# Changing a nanobody against a PemK/MazF family toxin

The target is a type II toxin-antitoxin system PemK/MazF family toxin from Carnobacterium maltaromaticum.

Target sequence: MYKSKQGDILFINLNPTKGYEQSGIRPVVVVSNDVYNSFSPIRIIAPITNTNREFPLNVKLPDSIKTTGTVICQHIRAVDTEQREATFKEKLPAETLEKILAIVPNLF

Starting nanobody, numbered sequentially along the chain: DVQLVESGGGSVQAGGSLRLSCAASGKNFRVLFMGWFRQAPGKEREGVAAGDAITGILYYADSVKGRFTVSLDNAENTVYLQMNSLKPEDTALYYCAAIARVTTASGLSRDNSYWGQGTQVTVSS

Computed backbone of the complex, before any changes:
């Protein structure tokens, strides 16, 4: 039973087998489509960071939610959320999700 | 833009079989992923079976493995669900869903999800 859905903010362990990737338990947002998500533990995710860097494709999280930071849309990746023992934190407001989904298709 | 039309629902006794079909229609589209969901009263909608139209990989919920078979006809943009050994707990409204790429007259493409209106399957004991 694959629980996480598009727009969920998860905590996920991104520790790589090699040391050059972003590591540690990090907040991420699920961007993959829920039709696909219902059949697989694999999710396309975008990481959330509190690093104050200007990137043209970043989406700042609203002050109305508990998670702080900025979604880095160009750093999307596929991860197995069950294998990495992802946990649900909260659901992203629809308005913020729309901004992310408008950016992500343009990366391809 | 893309319409999904289900058929094949109905009532059967436990142990029986039904075959559902769902055809996608529209203009300037390509099916990427197509499958079946169901929702019983008082329960969340759940995935049943689906196929990736590009790779041919098929997916099944654990509760239906060995009893249901999904198949895709890419030429007809149609997904089928053969349901054998039906149980009362399979009673639900069954929805077809698809991810399709739609290309506009200007050549821009967008991937969207599309849903049918559902077909009722009722399995009596």
């Amino acid at each position: 039973m694959y629980k996480s859905k598009q727009g969920d903010i998860l905590f996920i362990n991104l520790n790589p087998t090699k040391g050059y990737e972003q590591s540690g338990i990090r907040p991420v947002v699920v961007v993959s489509n829920d039709v696909y998500n219902s059949f697989s533990p694999i999710r396309i995710i975008a990481p959330i960071t509190n690093t104050n860097r200007e990137f043209p494709l970043n989406v700042k999280l609203p002050d109305s939610i508990k998670t702080t930071g900025t979604v880095i849309c160009q750093h999307i990746r596929a991860v197995d959320t069950e294998q990495r023992e992802a946990t649900f934190k909260e659901k992203l407001p629809a308005e913020t999700l729309e901004k992310i989904l408008a950016i992500v298709p343009n990366l391809f | 833009d893309v319409q999904l039309v289900e058929s094949g629902g109905g009532s059967v006794q436990a142990g029986g079989s039904l075959r559902l079909s769902c055809a996608a229609s529209g203009k300037n589209f390509r099916v990427l992923f197509m499958g079946w969901f169901r929702q019983a009263p008082g329960k969340e909608r759940e995935g049943v079976a689906a196929g990736d139209a590009i790779t041919g990989i098929l997916y099944y919920a654990d509760s239906v493995k060995g009893r249901f078979t999904v198949s895709l006809d890419n030429a007809e943009n149609t997904v089928y669900l053969q349901m054998n050994s039906l149980k009362p707990e399979d009673t639900a409204l069954y929805y077809c869903a698809a991810i399709a790429r739609v290309t506009t007259a200007s050549g821009l493409s967008r991937d969207n999800s599309y849903w049918g209106q559902g077909t009722q399957v009722t399995v009596s004991s």

Every structure and outcome here is a computer prediction, not a measurement.

## Trial 1: S to D at position 113

The variant with S to D at position 113 is predicted to be a far stronger binder than the starting design. In the binder's CDR3 loop, serine only grazes target N33 and V35. Aspartate rests against both and hydrogen-bonds to N33, whose amide is a natural partner for a carboxylate.

Nearby, the backbone of binder S109 gains a hydrogen bond to target N106, while binder R110 forms a salt bridge with target E98 and leans on L101. This suggests that D113 helps position the whole loop. The variant becomes the current lead.

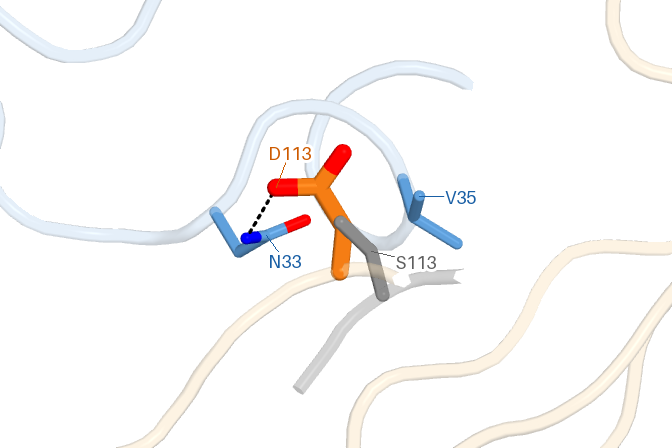
S to D at position 113 beside target N33 and V35, with the old side chain gray, the new one orange and target residues blue. Each close-up shows one of several predicted models, with close polar atoms joined by dashes; only those that persist from model to model count as bonds in the text.

## Trial 2: I to Y at position 99

Here's the takeaway for I to Y at position 99: predicted binding deteriorates sharply. Binder I99, in CDR3, nestles against target N33, V35 and Y36. With tyrosine, the nanobody has no reliable placement on the toxin, perhaps because the ring cannot fit a space shaped around isoleucine. The lead keeps I99.

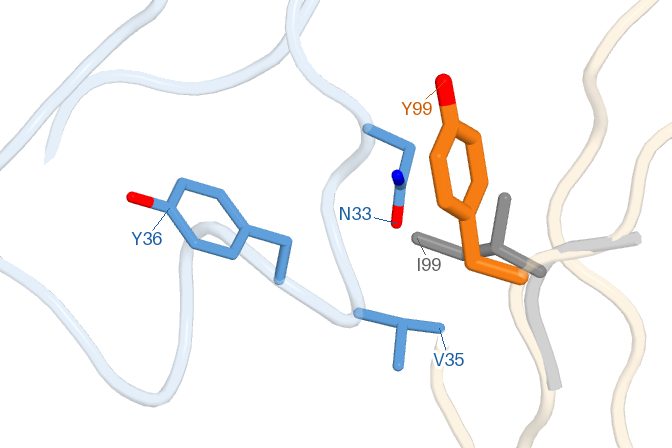
I to Y at position 99, with target N33, V35 and Y36.

## Trial 3: I to T at position 99, R to L at position 101

With I to T at position 99 and R to L at position 101 introduced, predicted affinity falls steeply. Threonine offers less nonpolar surface to target V35 and Y36, and leucine replaces a CDR3 arginine that brushes target P105 and F108. The complex is too uncertain to show which change matters, and neither is kept.

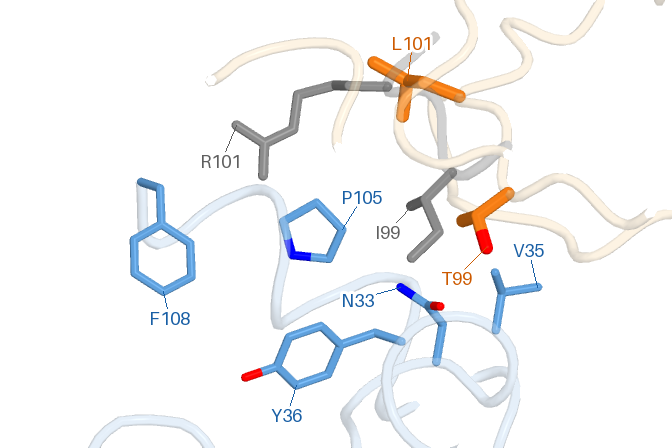
I to T at position 99 and R to L at position 101, with target N33, V35, Y36, P105 and F108.

## Trial 4: D to R at position 111

With D to R at position 111, the binder likely ranks far below the current lead. The CDR3 aspartate lies against target P105, whereas arginine finds no lasting partner. Binder S109 also loses its hydrogen bond to target N106, R110 leaves target L101, and D113 slips off target V35. A short, acidic side chain may be needed to hold the loop's shape, and D111 stays.

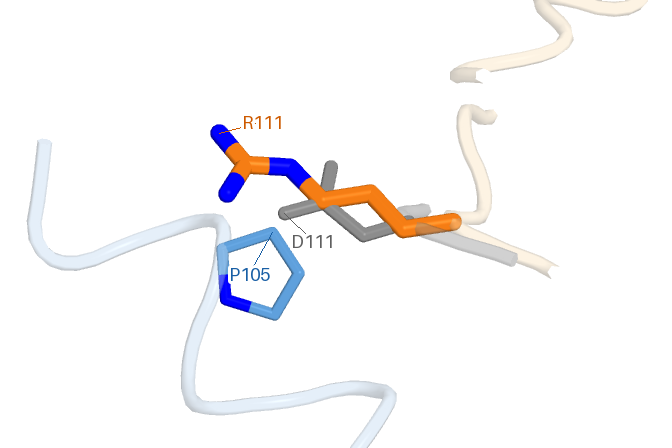
D to R at position 111, with target P105.

## Trial 5: F to Y at position 33, Y to F at position 59, D to K at position 113

The variant with F to Y at position 33, Y to F at position 59 and D to K at position 113 is predicted to bind far more weakly than the current lead. Binder F33, in CDR1, gains a hydroxyl where it meets the largely nonpolar target V35, Y36 and F39. Binder Y59, in CDR2, loses a hydroxyl beside target F39, and lysine removes the carboxylate that bonds to target N33. No dependable arrangement emerges to separate these effects, and all are dropped.

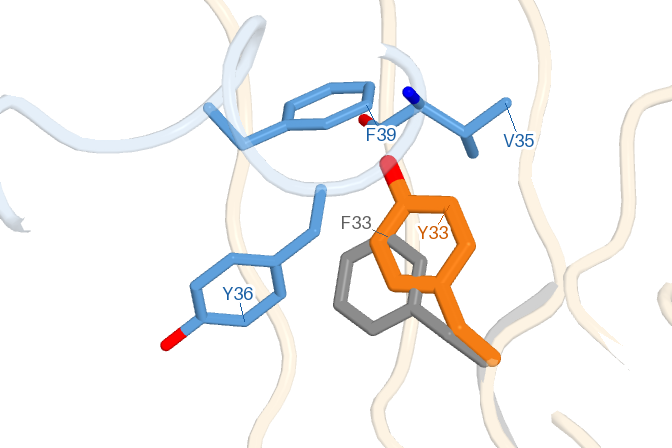
F to Y at position 33, with the variant overlaid on the earlier design's pose beside target V35, Y36 and F39.

## Trial 6: L to R at position 108, S to L at position 109, D to S at position 113

For L to R at position 108, S to L at position 109 and D to S at position 113, the takeaway is much poorer predicted binding. Binder residue 108 skims target N106 either way, but L109 lacks the backbone hydrogen bond to it, and S113 lacks the bond to target N33. Binder R110 loses target E98 and L101, and D111 loses target P105. Undoing the first trial's change plausibly explains much of this, though the other changes may contribute. The lead stands.

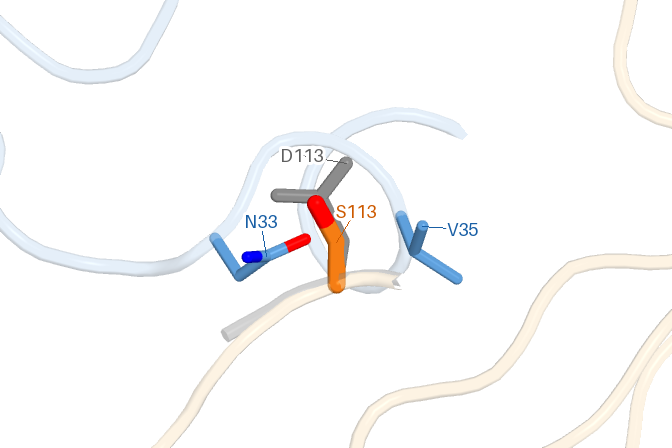
D to S at position 113, with target N33 and V35.

## Trial 7: F to I at position 33, R to K at position 110, D to K at position 113

Introducing F to I at position 33, R to K at position 110 and D to K at position 113 greatly lowers predicted affinity. Isoleucine removes the ring facing target V35, Y36 and F39. K110 keeps a positive charge for target E98 but lacks arginine's broad hydrogen-bonding tip, and K113 reverses the charge beside target N33. The binder's placement becomes uncertain, so no one change can be blamed, and none is retained.

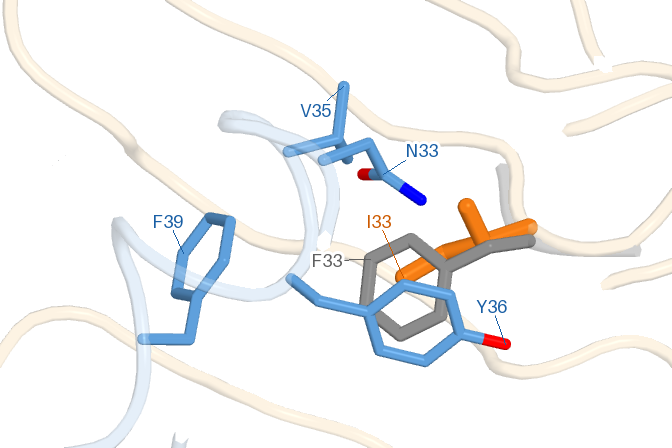
F to I at position 33, with target N33, V35, Y36 and F39.

## Trial 8: R to G at position 101, R to V at position 110

With R to G at position 101 and R to V at position 110, the binder is expected to rank well below the current lead. Glycine gives up light contact with target P105 and F108 and may loosen CDR3. Valine cannot form the salt bridge that binder R110 makes with target E98. Either could explain why no convincing complex forms, and both arginines stay.

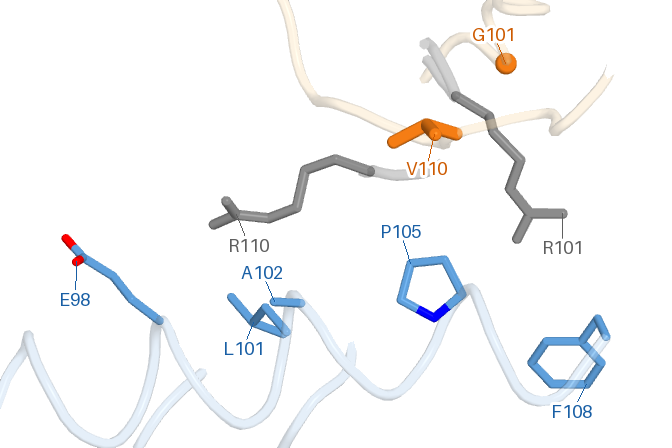
R to V at position 110 and R to G at position 101, with target E98, L101, A102, P105 and F108.

## Trial 9: L to A at position 108, D to L at position 111

The variant with L to A at position 108 and D to L at position 111 is a far weaker predicted binder than the current lead. Alanine loses a faint contact with target N106, and L111, although nonpolar, does not stay against target P105. Binder S109 and R110 let go of target N106 and L101, respectively. Those losses echo trial 4 and make the missing aspartate the likelier cause. Both changes are discarded.

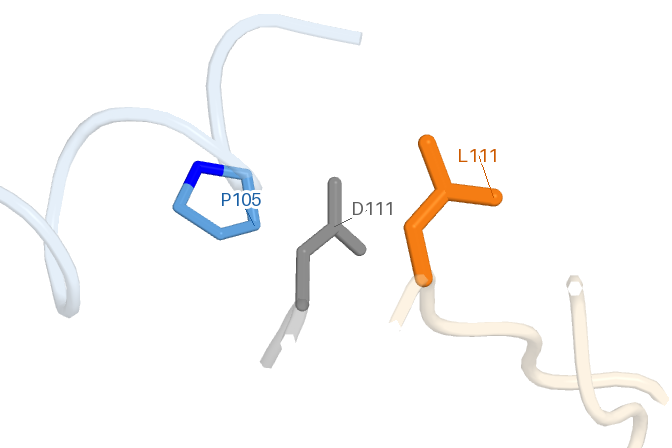
D to L at position 111, with target P105.

## Trial 10: F to Y at position 33, Y to G at position 59, G to R at position 107

Here's the takeaway for F to Y at position 33, Y to G at position 59 and G to R at position 107: modelled binding worsens greatly. Y33 again brings a hydroxyl to target V35, Y36 and F39, while G59 removes a ring from target F39. R107 puts bulk into CDR3 where glycine passes close to target N106. Without a trustworthy complex, their effects cannot be untangled, and the lead is unchanged.

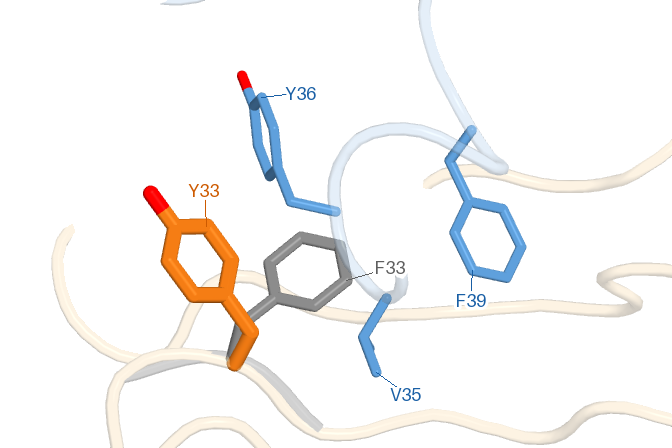
F to Y at position 33, with this variant superimposed on the earlier design's pose near target V35, Y36 and F39.

## Trial 11: T to D at position 104, L to R at position 108, D to A at position 113

With T to D at position 104, L to R at position 108 and D to A at position 113 introduced, computed affinity drops sharply. Binder residue 104, in CDR3, has no stable target contact before or after, and R108 drifts from target N106. Alanine cannot hydrogen-bond to target N33, and the contacts that arrived with D113, to target E98, L101 and N106, disappear too. That points toward position 113 without isolating it. The set is dropped.

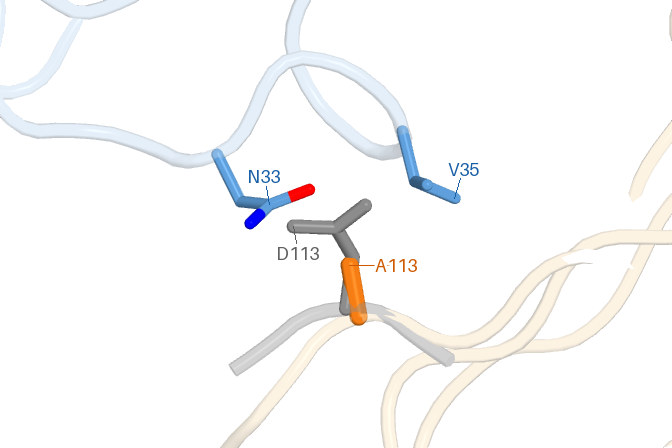
D to A at position 113, with target N33 and V35.

## Trial 12: I to T at position 57, T to D at position 104, L to S at position 108

With I to T at position 57, T to D at position 104 and L to S at position 108, the binder likely ranks above the current lead. Binder positions 57, in CDR2, and 104 make no steady contact in either form, and S108 grazes target N106 as leucine does. All three become more polar, which may suit exposed sites, but the contacts do not explain the gain. The changes enter the lead together.

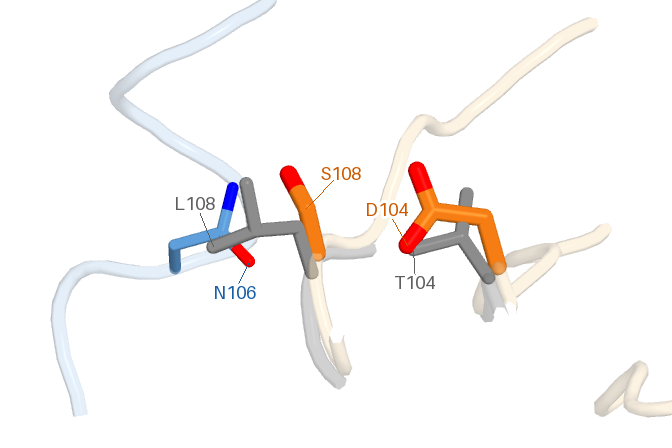
L to S at position 108 and T to D at position 104, with target N106.

## Trial 13: Y to R at position 59

The variant with Y to R at position 59 is predicted to bind more weakly than the current lead. Both side chains rest against target F39. A flexible, charged arginine probably complements that nonpolar ring less well than tyrosine's rigid aromatic face does. Y59 stays.

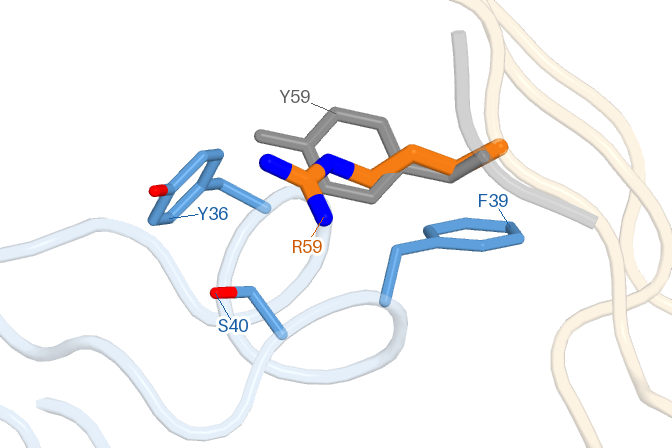
Y to R at position 59, with target Y36, F39 and S40.

## Trial 14: Y to V at position 59

The takeaway for Y to V at position 59 is a large loss in predicted binding. Tyrosine reaches target F39, but with valine the nanobody has no well-defined position on the toxin. Since the long arginine fares less badly, reach seems to matter here, and being nonpolar is not enough. The lead again keeps Y59.

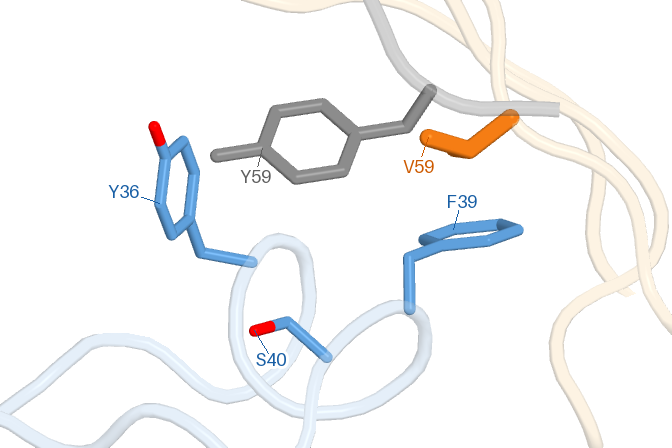
Y to V at position 59, with target Y36, F39 and S40.

## Trial 15: D to E at position 113

With D to E at position 113 introduced, predicted affinity falls a long way. Glutamate still hydrogen-bonds to target N33 and touches V35, but no longer fits snugly against N33. Binder R101 and D111 lose target P105, and R110 loses its salt bridge to target E98. Because the charge is unchanged, the extra carbon probably shifts the loop. D113 remains.

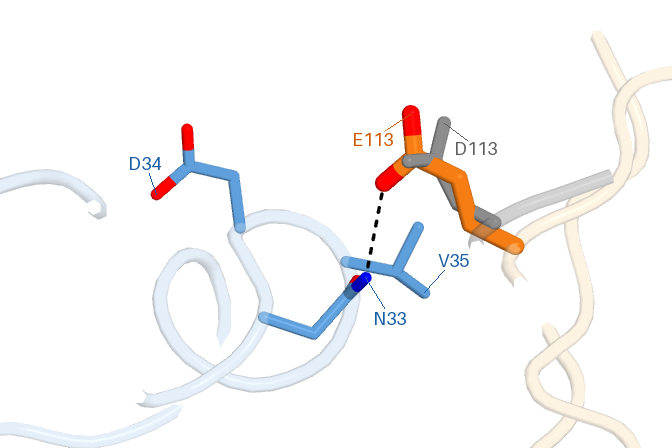
D to E at position 113, with target N33, D34 and V35.

## Trial 16: I to L at position 99, G to E at position 107, R to Y at position 110

With I to L at position 99, G to E at position 107 and R to Y at position 110, the binder likely ranks far behind the current lead. Leucine alters the branching against target N33, V35 and Y36, glutamate replaces the flexible glycine near target N106, and tyrosine removes the charge paired with target E98. The resulting complex is too uncertain to single out a cause, and none of these carries forward.

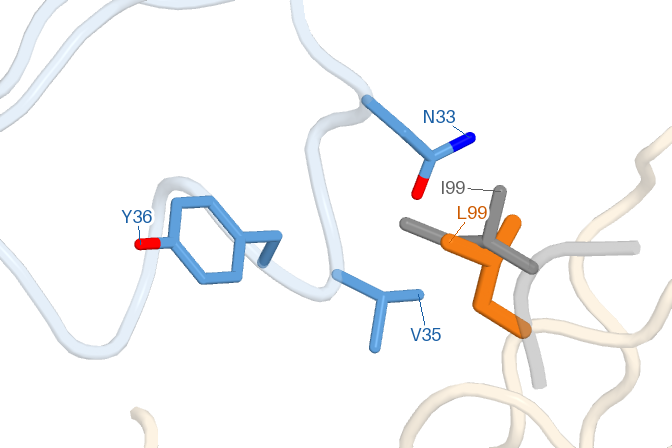
I to L at position 99, with target N33, V35 and Y36.

## Trial 17: S to R at position 108, S to K at position 109

The variant with S to R at position 108 and S to K at position 109 is predicted to be a stronger binder than the current lead. R108 brushes target A102 as well as N106. K109 keeps the backbone hydrogen bond to target N106 and adds contact with P105, plausibly through its long carbon chain. Neither change is tested alone, and both join the lead. R108 also appears in trials 6 and 11, whose poor predictions may owe more to losing D113.

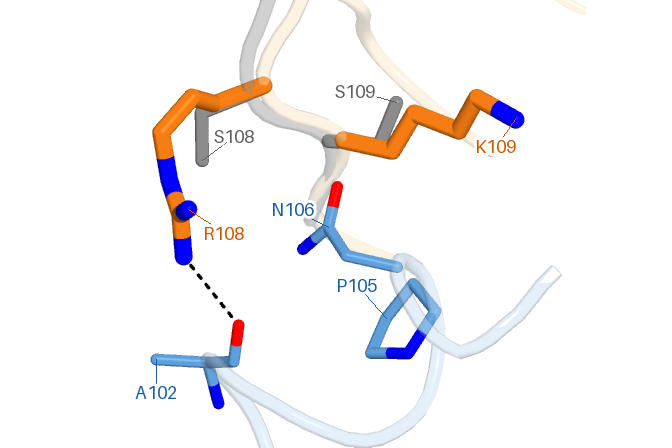
S to K at position 109 and S to R at position 108, with target A102, P105 and N106.

## The best design

The trial 17 design is the best overall, with a confidently modelled interface and far stronger predicted binding than the start. It carries T57, D104, R108, K109 and D113.

Final sequence: DVQLVESGGGSVQAGGSLRLSCAASGKNFRVLFMGWFRQAPGKEREGVAAGDAITGTLYYADSVKGRFTVSLDNAENTVYLQMNSLKPEDTALYYCAAIARVTDASGRKRDNDYWGQGTQVTVSS

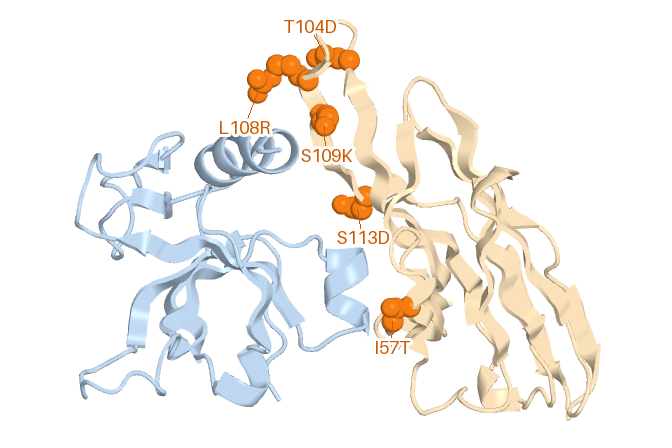
The whole final complex, with the target pale blue, the binder pale orange and side chains that differ from the start as orange spheres.

## What this target wants

The predictions favor nonpolar and aromatic cover for the helical patch formed by target V35, Y36, S38 and F39. Binder F33, Y59 and I99 supply it, alongside the untested F37, A50, A97 and W115. Tyrosine is preferred over arginine or valine at 59, and isoleucine over tyrosine at 99. F33 looks worth keeping, though it is only ever changed in combination.

They also favor a precisely placed CDR3 linking target N33 to the helix bearing E98, L101, P105 and N106. Binder D113 has the clearest support, with a short acidic side chain that bonds to target N33. Binder R110 supplies positive charge for target E98, D111 and R101 lie against target P105, and the backbone at binder position 109 bonds to target N106.

The predictions argue against replacing either aspartate at 111 or 113, even with glutamate at 113, and against adding a ring at 99 or shortening the side chain at 59. The room for change appears to lie at the binder's edges, with polar residues at 57 and 104 and long, basic side chains at 108 and 109, each supported only as part of a group.